Interviewer: The target is a bacterial DUF86 domain-containing protein: MKDDLTRLKHIRDAARQALEFVSNKERQDLNENKMLSLALVRLIEIMGEAAKHISESCQNKYSRIPWRQIMGMRNRLIHAYFDVDLDIIWKVVTQDLDSLLLEVELAIEDLKDQDT

The starting binder is a nanobody, numbered sequentially rather than by an antibody scheme: EVQLVESGGGLVQPGGSLRLSCAASGFTFSRYGYSWVRQAPGKGLEWVSYIWVRDNRTNYADSVKGRFTISRDNSKNTLYLQMNSLRAEDTASYYCARKGLLFDGFDVWGQGTLVTVSS

The two are predicted to dock like this:
């Protein structure tokens, strides 16, 4: 229960930071800025690792969150050894994380109310 | 039933304007982001615009920037596309699509509304 809230906050914070990093960026910036693309991969890995440690009961309670897909994001980004799919990274960060972050924020607030 | 239904298409002269609507039912409209996607006759799908769920930020394809405006009204469960300065190349069936969560792409599609730009 307490670990679930902490892990949800890790997902929230990583998603918020990924969205901030791409603000005012274009898709081609990922080609030219290796530091940016590696940072986004790391943030996606953090979200996956946090999701792996969320309890099954919490996952069932917040079943709108796609837990298995969050856990497996990194594998979807890698085509070959050390190759990262910049198109998938861009789509995840600019198209997918927005709705995911909303669902995670709602789950955090729901769990906080139950602990209070 | 989860549905998206487009309306507002029709015949318009070049330089004219149209406003498309996409009415949603069967789900919580305000929890999703949405795109407009178009398909010209005999062509593939072309993404047009996206509106984000959290802060109503918008993105546009280069081909429509400055001419088209996506918007939403959560109280009416409706997505809009305002199309100005229409050109012949804007002729297409226009679809609204709900963005699924992670890796799902667009999981609910409307049936489309035809826009024809012709003199």
């Amino acid at each position: 229960m307490k670990d679930d809230l902490t892990r949800l906050k890790h997902i929230r914070d990583a998603a918020r930071q990924a969205l901030e990093f791409v603000s005012n960026k274009e898709r081609q910036d990922l080609n030219e800025n290796k530091m940016l693309s590696l940072a986004l991969v790391r943030l996606i890995e953090i979200m996956g690792e946090a999701a792996k440690h969320i309890s099954e009961s919490c996952q069932n309670k917040y079943s709108r969150i796609p837990w298995r897909q969050i856990m497996g994001m990194r594998n979807r980004l890698i085509h070959a050894y050390f190759d990262v799919d910049l198109d998938i990274i861009w789509k995840v960060v600019t198209q997918d994380l927005d709705s995911l972050l909303l669902e995670v924020e709602l789950a955090i607030e729901d769990l906080k109310d139950q602990d209070t | 039933e989860v549905q998206l239904v487009e309306s507002g298409g029709g015949l318009v002269q070049p330089g004219g304007s149209l406003r498309l609507s996409c009415a949603a039912s069967g789900f919580t409209f305000s929890r999703y982001g949405y795109s407009w996607v178009r398909q010209a006759p005999g062509k593939g799908l072309e993404w047009v615009s996206y509106i984000w769920v959290r802060d109503n930020r918008t993105n546009y394809a280069d081909s429509v920037k400055g001419r088209f405006t996506i918007s939403r009204d959560n109280s009416k469960n409706t997505l809009y596309l305002q199309m100005n300065s229409l050109r012949a190349e804007d002729t297409a069936s226009y679809y609204c699509a709900r963005k699924g969560l992670l890796f799902d792409g667009f999981d609910v599609w409307g049936q489309g509304t035809l826009v024809t730009v012709s003199s």

Where do they meet?

Designer: On a mostly helical surface. Target P66, I70, M73 and V92 form a hydrophobic patch, near acidic D96, D98, E103 and E105 and a loop carrying R64. All structures and binding changes here are computed, and none is measured. Each step alters the template, meaning the best design so far.

Interviewer: First come Y50L and W52T in CDR2. Binder Y50 grazes target Q95, while W52 lies against target L19, T94 and D98. Does the variant hold on as well as before?

Designer: Yes, and even better, by prediction, so it becomes the template. L50 settles against Q95, T52 makes little contact, and binder R57 reaches target T94. Smaller side chains may let the loop seat better, though neither replacement can be credited alone.

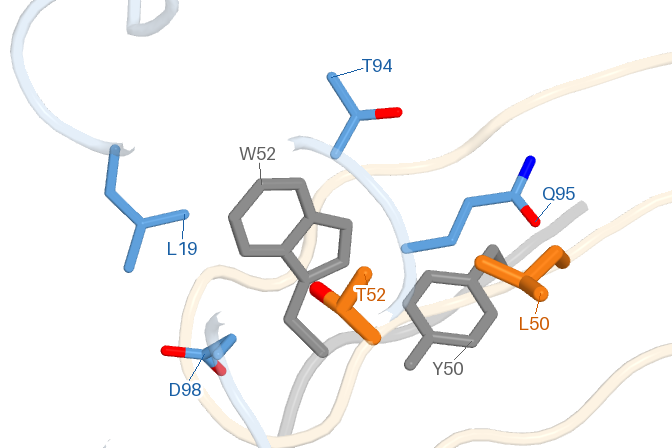
W52T and Y50L near target L19, T94, Q95 and D98, with old side chains gray, new ones orange and target residues blue. Only one of the repeated predictions is pictured each time, with dashes for its possible hydrogen bonds; only those that persist from model to model count as bonds in the text.

Interviewer: Binder R31, in CDR1, forms a salt bridge with target E103 and touches L106, close to the like-charged R64. Is R31Y tolerated together with L50F, at the Q95 contact?

Designer: No, predicted affinity is lost. Y31 rests on target L102 and L106, and F50 still meets Q95. The missing salt bridge is a plausible cause, but bulk at 50 could also matter.

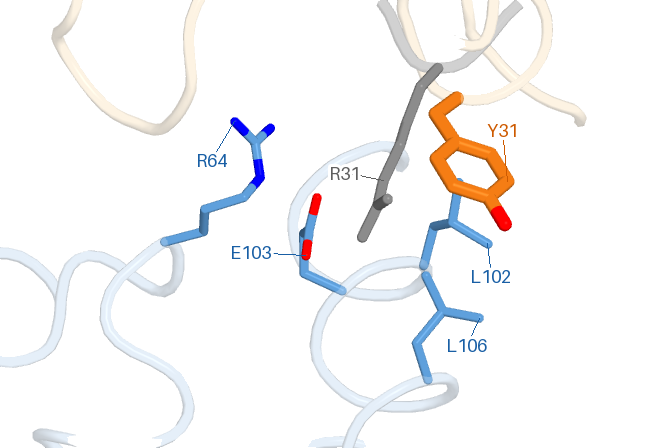
R31Y beside target R64, L102, E103 and L106.

Interviewer: R31N comes with L101G in CDR3, where the leucine sits on target P66 and S99. Tighter, looser or the same?

Designer: Much looser in the prediction, with no reliable placement on the target. Giving up both a charge pair and a hydrophobic contact probably costs too much.

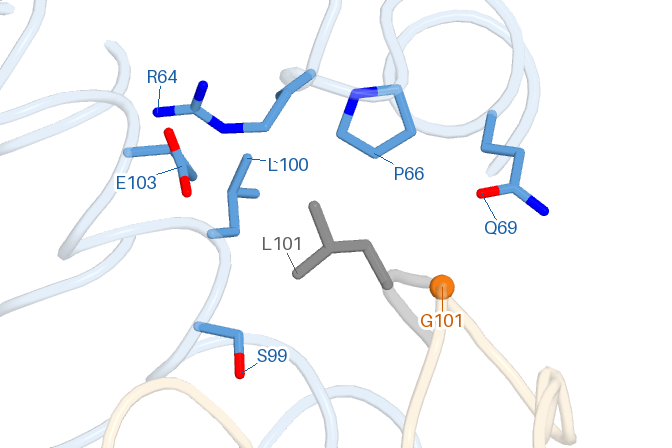
L101G near target R64, P66, S99 and L100.

Interviewer: Binder G33, in CDR1, only brushes target S99. What is the effect of G33F?

Designer: Strongly negative, as modelled. No convincing complex forms, perhaps because this template cannot accommodate a ring there.

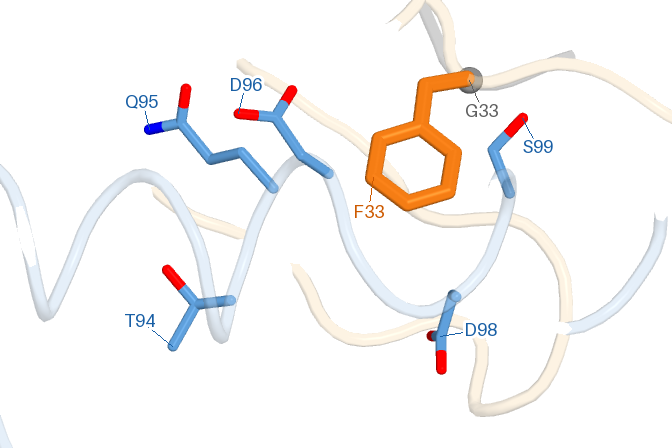
G33F near target Q95, D96, D98 and S99.

Interviewer: Binder D55, in CDR2, has a backbone hydrogen bond with target D98. Does D55R hold on as well?

Designer: Yes, about as well by prediction, and the template stays. R55 keeps that bond and leans on D98, but reversing the charge brings no evident reward.

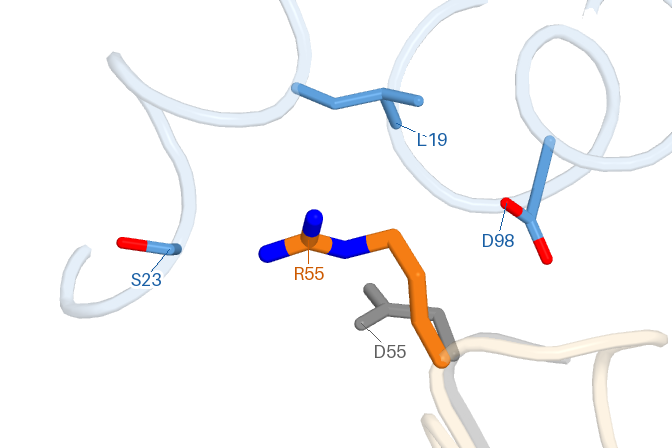
D55R with target L19, S23 and D98.

Interviewer: Are L50V and L101R tolerated, at the binder leucines touching target Q95 and the P66 and S99 pair, respectively?

Designer: No, expected affinity falls sharply, and the pose becomes uncertain. Arginine may suit the nonpolar proline ring poorly, although valine's part is unresolved.

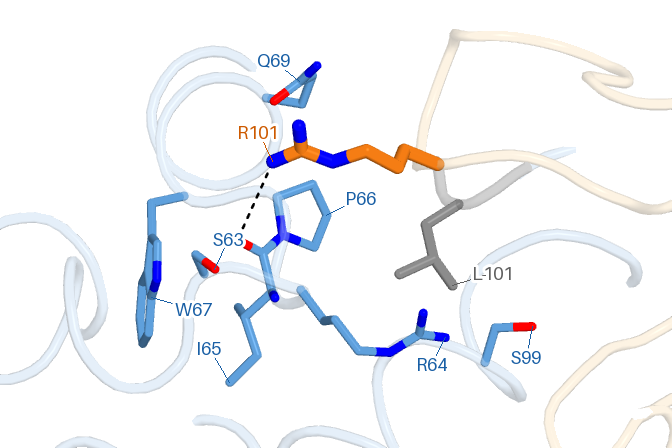
L101R near target R64, P66, Q69 and S99.

Interviewer: Binder R57, in CDR2, touches target T94 and hydrogen-bonds to the backbone of V22. Your verdict on R57V?

Designer: Looser, the prediction says. V57 has no lasting contact, presumably because valine lacks both the reach and the side-chain hydrogen-bond donors.

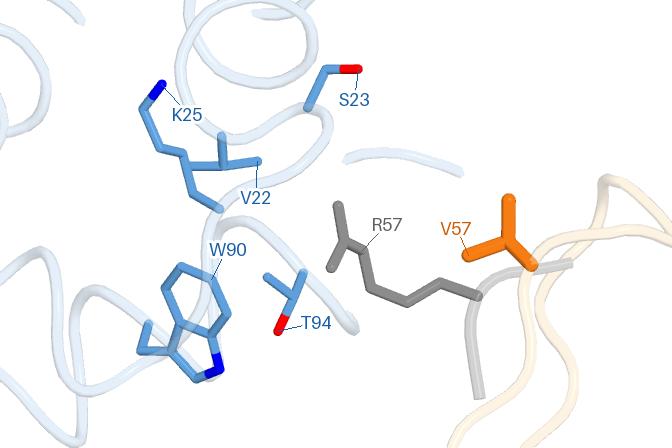
R57V near target V22, S23 and T94.

Interviewer: Binder T52 skims target T94 and Q95, and binder L101 still covers P66 and S99. What do T52R and L101F do?

Designer: The predicted effect is negative. R52 meets target D98 and F101 extends to E103, but binder L102 loses target V92 and binder F103 loses Q69. The added bulk may displace CDR3.

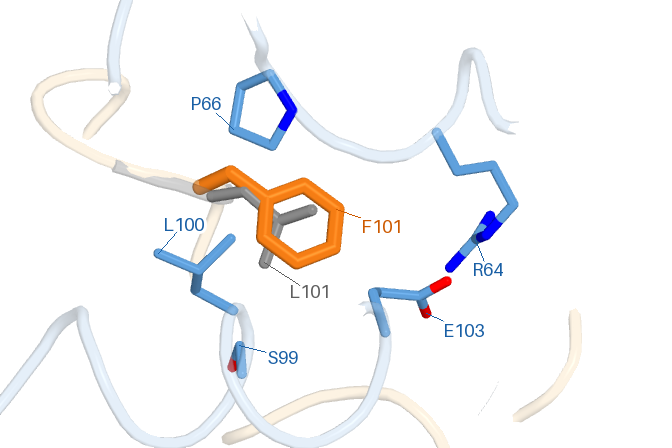
L101F with target P66, S99 and E103.

Interviewer: Binder Y32 hydrogen-bonds to target R64, and binder F103 lies across target Q69, M73, R76 and V92. With Y32D and F103D, does it hold on as well?

Designer: Even better, in the model, making this the template. D32 forms a salt bridge with R64. D103 hardly touches the target, while binder L101 gains target D96 and L100. The charge pair may help, though the replacements are not separated, and the ring evidently is dispensable here.

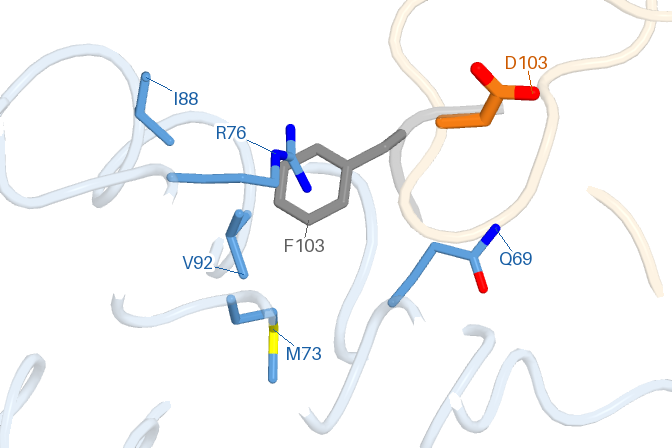
F103D near target Q69, M73, R76 and V92.

Interviewer: Binder G100 and D103, both in CDR3, only graze target D96. Are G100Q and D103Q tolerated?

Designer: Yes, and predicted affinity improves, so both carry forward. Q100 remains marginal, while Q103 rests against target Q69. Removing a negative charge near D96 could help, but so could a less flexible backbone at 100.

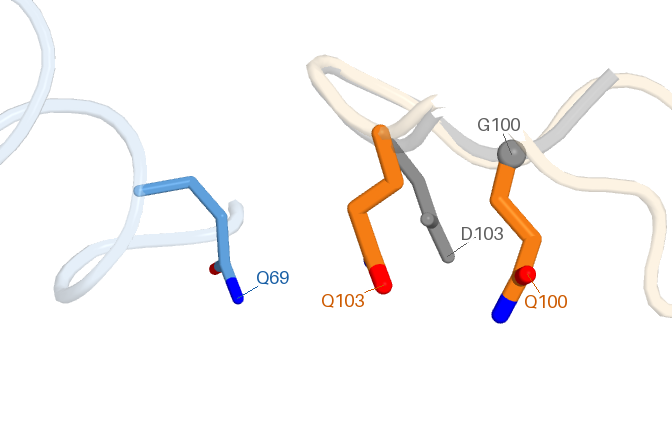
D103Q and G100Q with target Q69.

Interviewer: In CDR2, binder R54 pairs with target E105, touches target L102 and has a backbone bond to D98. Binder N59 skims T94 and Q95. Your verdict on R54Y with N59V?

Designer: About the same, by prediction, so neither is kept. Y54 lies on D98 and hydrogen-bonds to E105, perhaps compensating for the salt bridge. V59 scarcely reaches Q95.

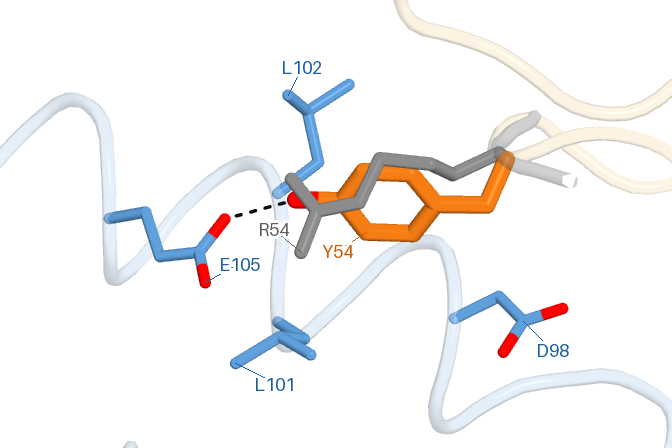
R54Y beside target D98, L101, L102 and E105.

Interviewer: What is the effect of R54Y with D32N, which alters the binder's salt-bridge partners for target E105 and R64?

Designer: Neutral, as computed, and the template stays. N32 only brushes R64, and Y54 contacts D98. Binder T52 gains a hydrogen bond to D98, and R57 bonds to the target backbone at V22 and K25. These may offset the losses, but neither salt bridge looks essential.

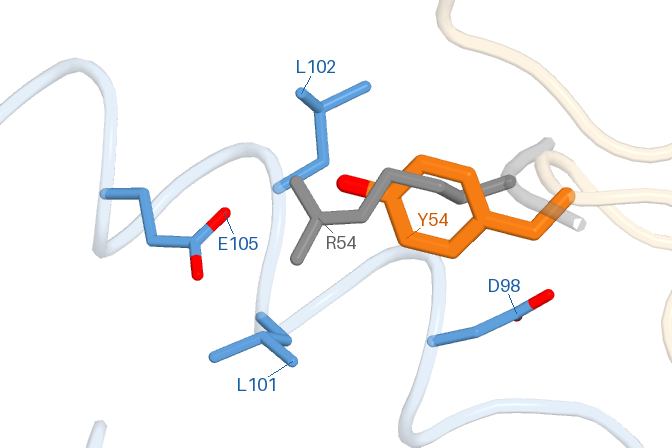
R54Y near target D98, L101, L102 and E105.

Interviewer: Binder N59 is still at the fringe of target T94 and Q95. Does N59I hold on as well?

Designer: Just as well, in the prediction, and it is not adopted. Isoleucine sits against both, but nonpolar contact with this polar edge seems worth little.

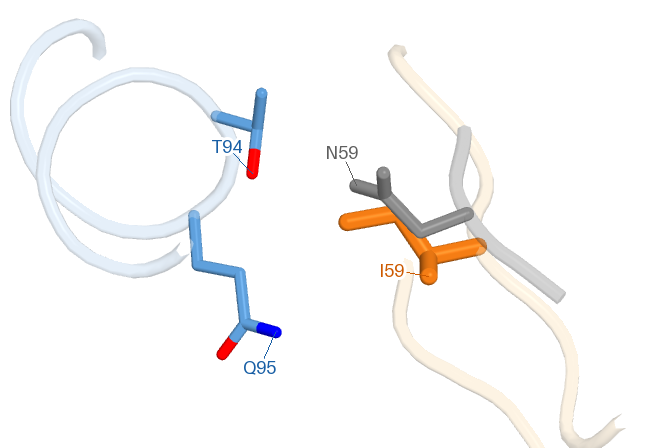
N59I with target T94 and Q95.

Interviewer: Binder T52 now rests on target Q95 and D98. Is T52R tolerated alone?

Designer: No, modelled affinity drops, even though R52 touches target T94 and hydrogen-bonds to its backbone. The contacts do not explain the loss, but the results at 52 are consistent with a preference for a small residue.

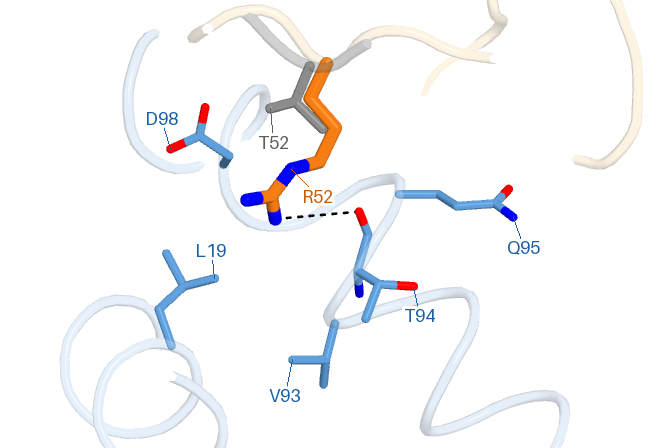
T52R near target T94, Q95 and D98.

Interviewer: Binder L102, in CDR3, nestles among target P66, Q69, I70, M73, V92 and D96, with a backbone bond to D96. Your verdict on L102T?

Designer: Far looser, by prediction, with no dependable pose. Threonine is shorter and more polar, and probably cannot fill this largely hydrophobic pocket.

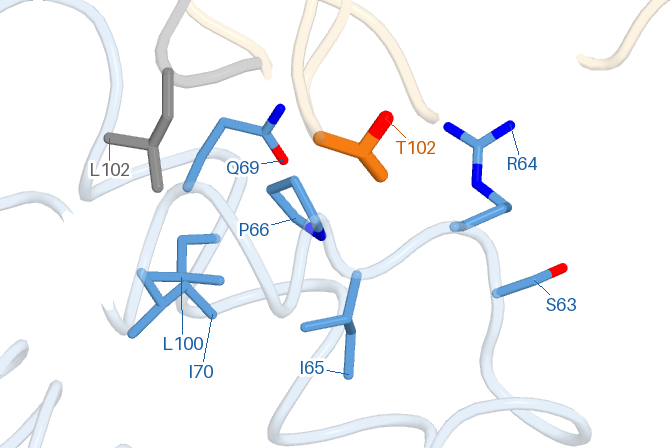
L102T, with the variant laid onto the earlier design's pose, near target P66, Q69 and I70.

Interviewer: Binder D55 now sits near the like-charged target D98. What is the effect of D55G?

Designer: Positive, as predicted, giving a new template. G55 makes no persistent contact, but binder N56 hydrogen-bonds to D98 and R57 to the V22 backbone. Relief of repulsion may contribute. Since arginine did not help earlier, glycine's backbone freedom may matter too.

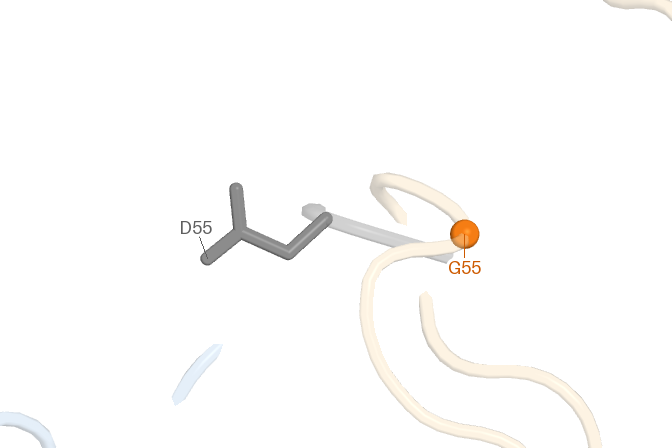
D55G, with the old binder laid onto the new pose and no target residue close enough to draw.

Interviewer: G33I and L102Q change the binder glycine brushing target S99 and the leucine in the pocket. Does it hold on as well?

Designer: No, far less well in the model, which finds no trustworthy complex. A polar residue in the pocket could be enough, echoing L102T, so isoleucine at 33 cannot be judged separately.

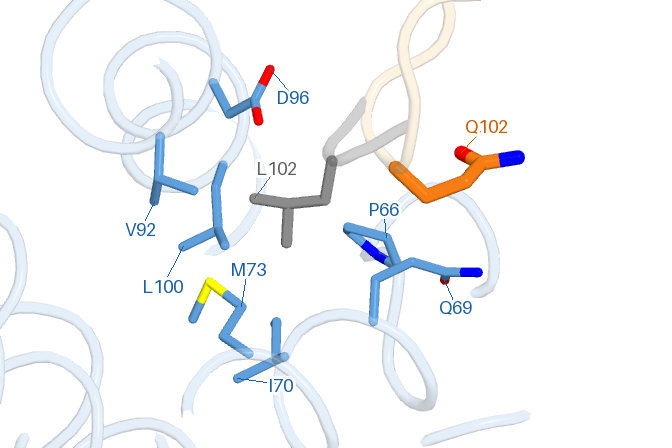
L102Q among target P66, I70, M73 and V92.

Interviewer: Binder G33 still barely reaches target S99. Is G33F tolerated on this template?

Designer: Yes, and predicted affinity rises, so it is kept. F33 lies against target Q95, D96 and S99, and binder R31 gains target L106. The same replacement failed badly before. The intervening changes at 32, 55, 100 and 103 may have let the loops accommodate the ring, though which one matters is unknown.

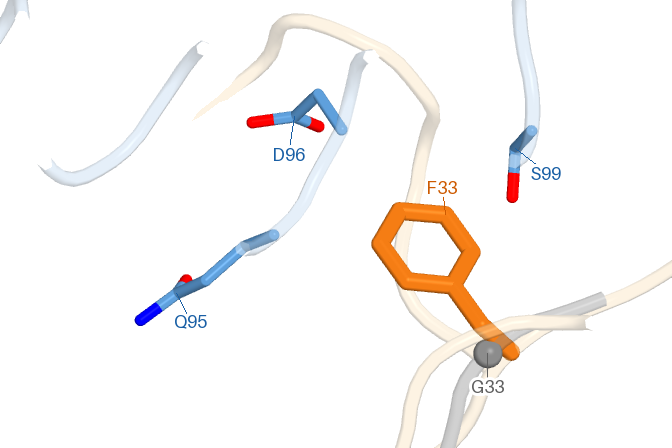
G33F with target Q95, D96 and S99.

Interviewer: Binder R31 pairs with target E103, touches R64 and L106, and has a backbone bond to R64. Binder V53 sits on target D98, S99 and L102. Your verdict on R31L with V53Q?

Designer: Much looser, as computed, and the binder has no well-defined position. Losing the salt bridge and making a snug nonpolar contact polar could each be responsible.

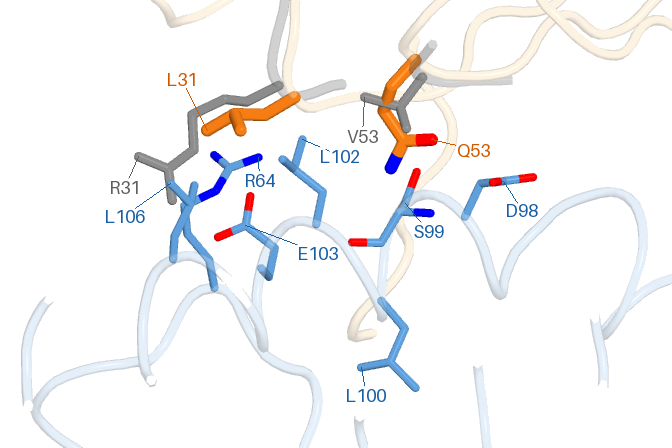
R31L and V53Q, with the variant laid onto the earlier design's pose, near target R64, D98, S99, L102 and E103.

Interviewer: Which design is best overall?

Designer: The one carrying Y32D, G33F, Y50L, W52T, D55G, G100Q and F103Q. It has a confidently modelled interface and is predicted to bind far better than the start: EVQLVESGGGLVQPGGSLRLSCAASGFTFSRDFYSWVRQAPGKGLEWVSLITVRGNRTNYADSVKGRFTISRDNSKNTLYLQMNSLRAEDTASYYCARKQLLQDGFDVWGQGTLVTVSS

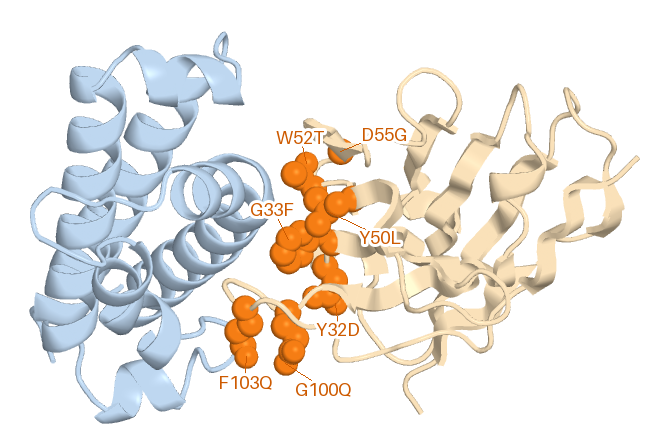
The final complex, with the target pale blue, the binder pale orange and side chains that differ from the start as orange spheres.

Interviewer: What does this target want from a binder?

Designer: The predictions favor leucine at binder 102, in the pocket lined by target P66, I70, M73 and V92, and a long arginine at 57, reaching T94. They also favor keeping binder R31 opposite target E103, L101 over P66 and V53 against D98 and S99, although those were only replaced alongside other residues. Phenylalanine at 33 helps once its surroundings suit it.

The best design also has compact residues at 50 and 52, glycine at 55 and glutamines at 100 and 103. Binder D32, R54, K99 and D104 meet opposite charges, though 32 and 54 accept neutral polar substitutes, and 59 appears indifferent. The predictions argue against polar residues at 102, arginine at 52 and valine at 57, and against assuming that a replacement behaves alike on every template.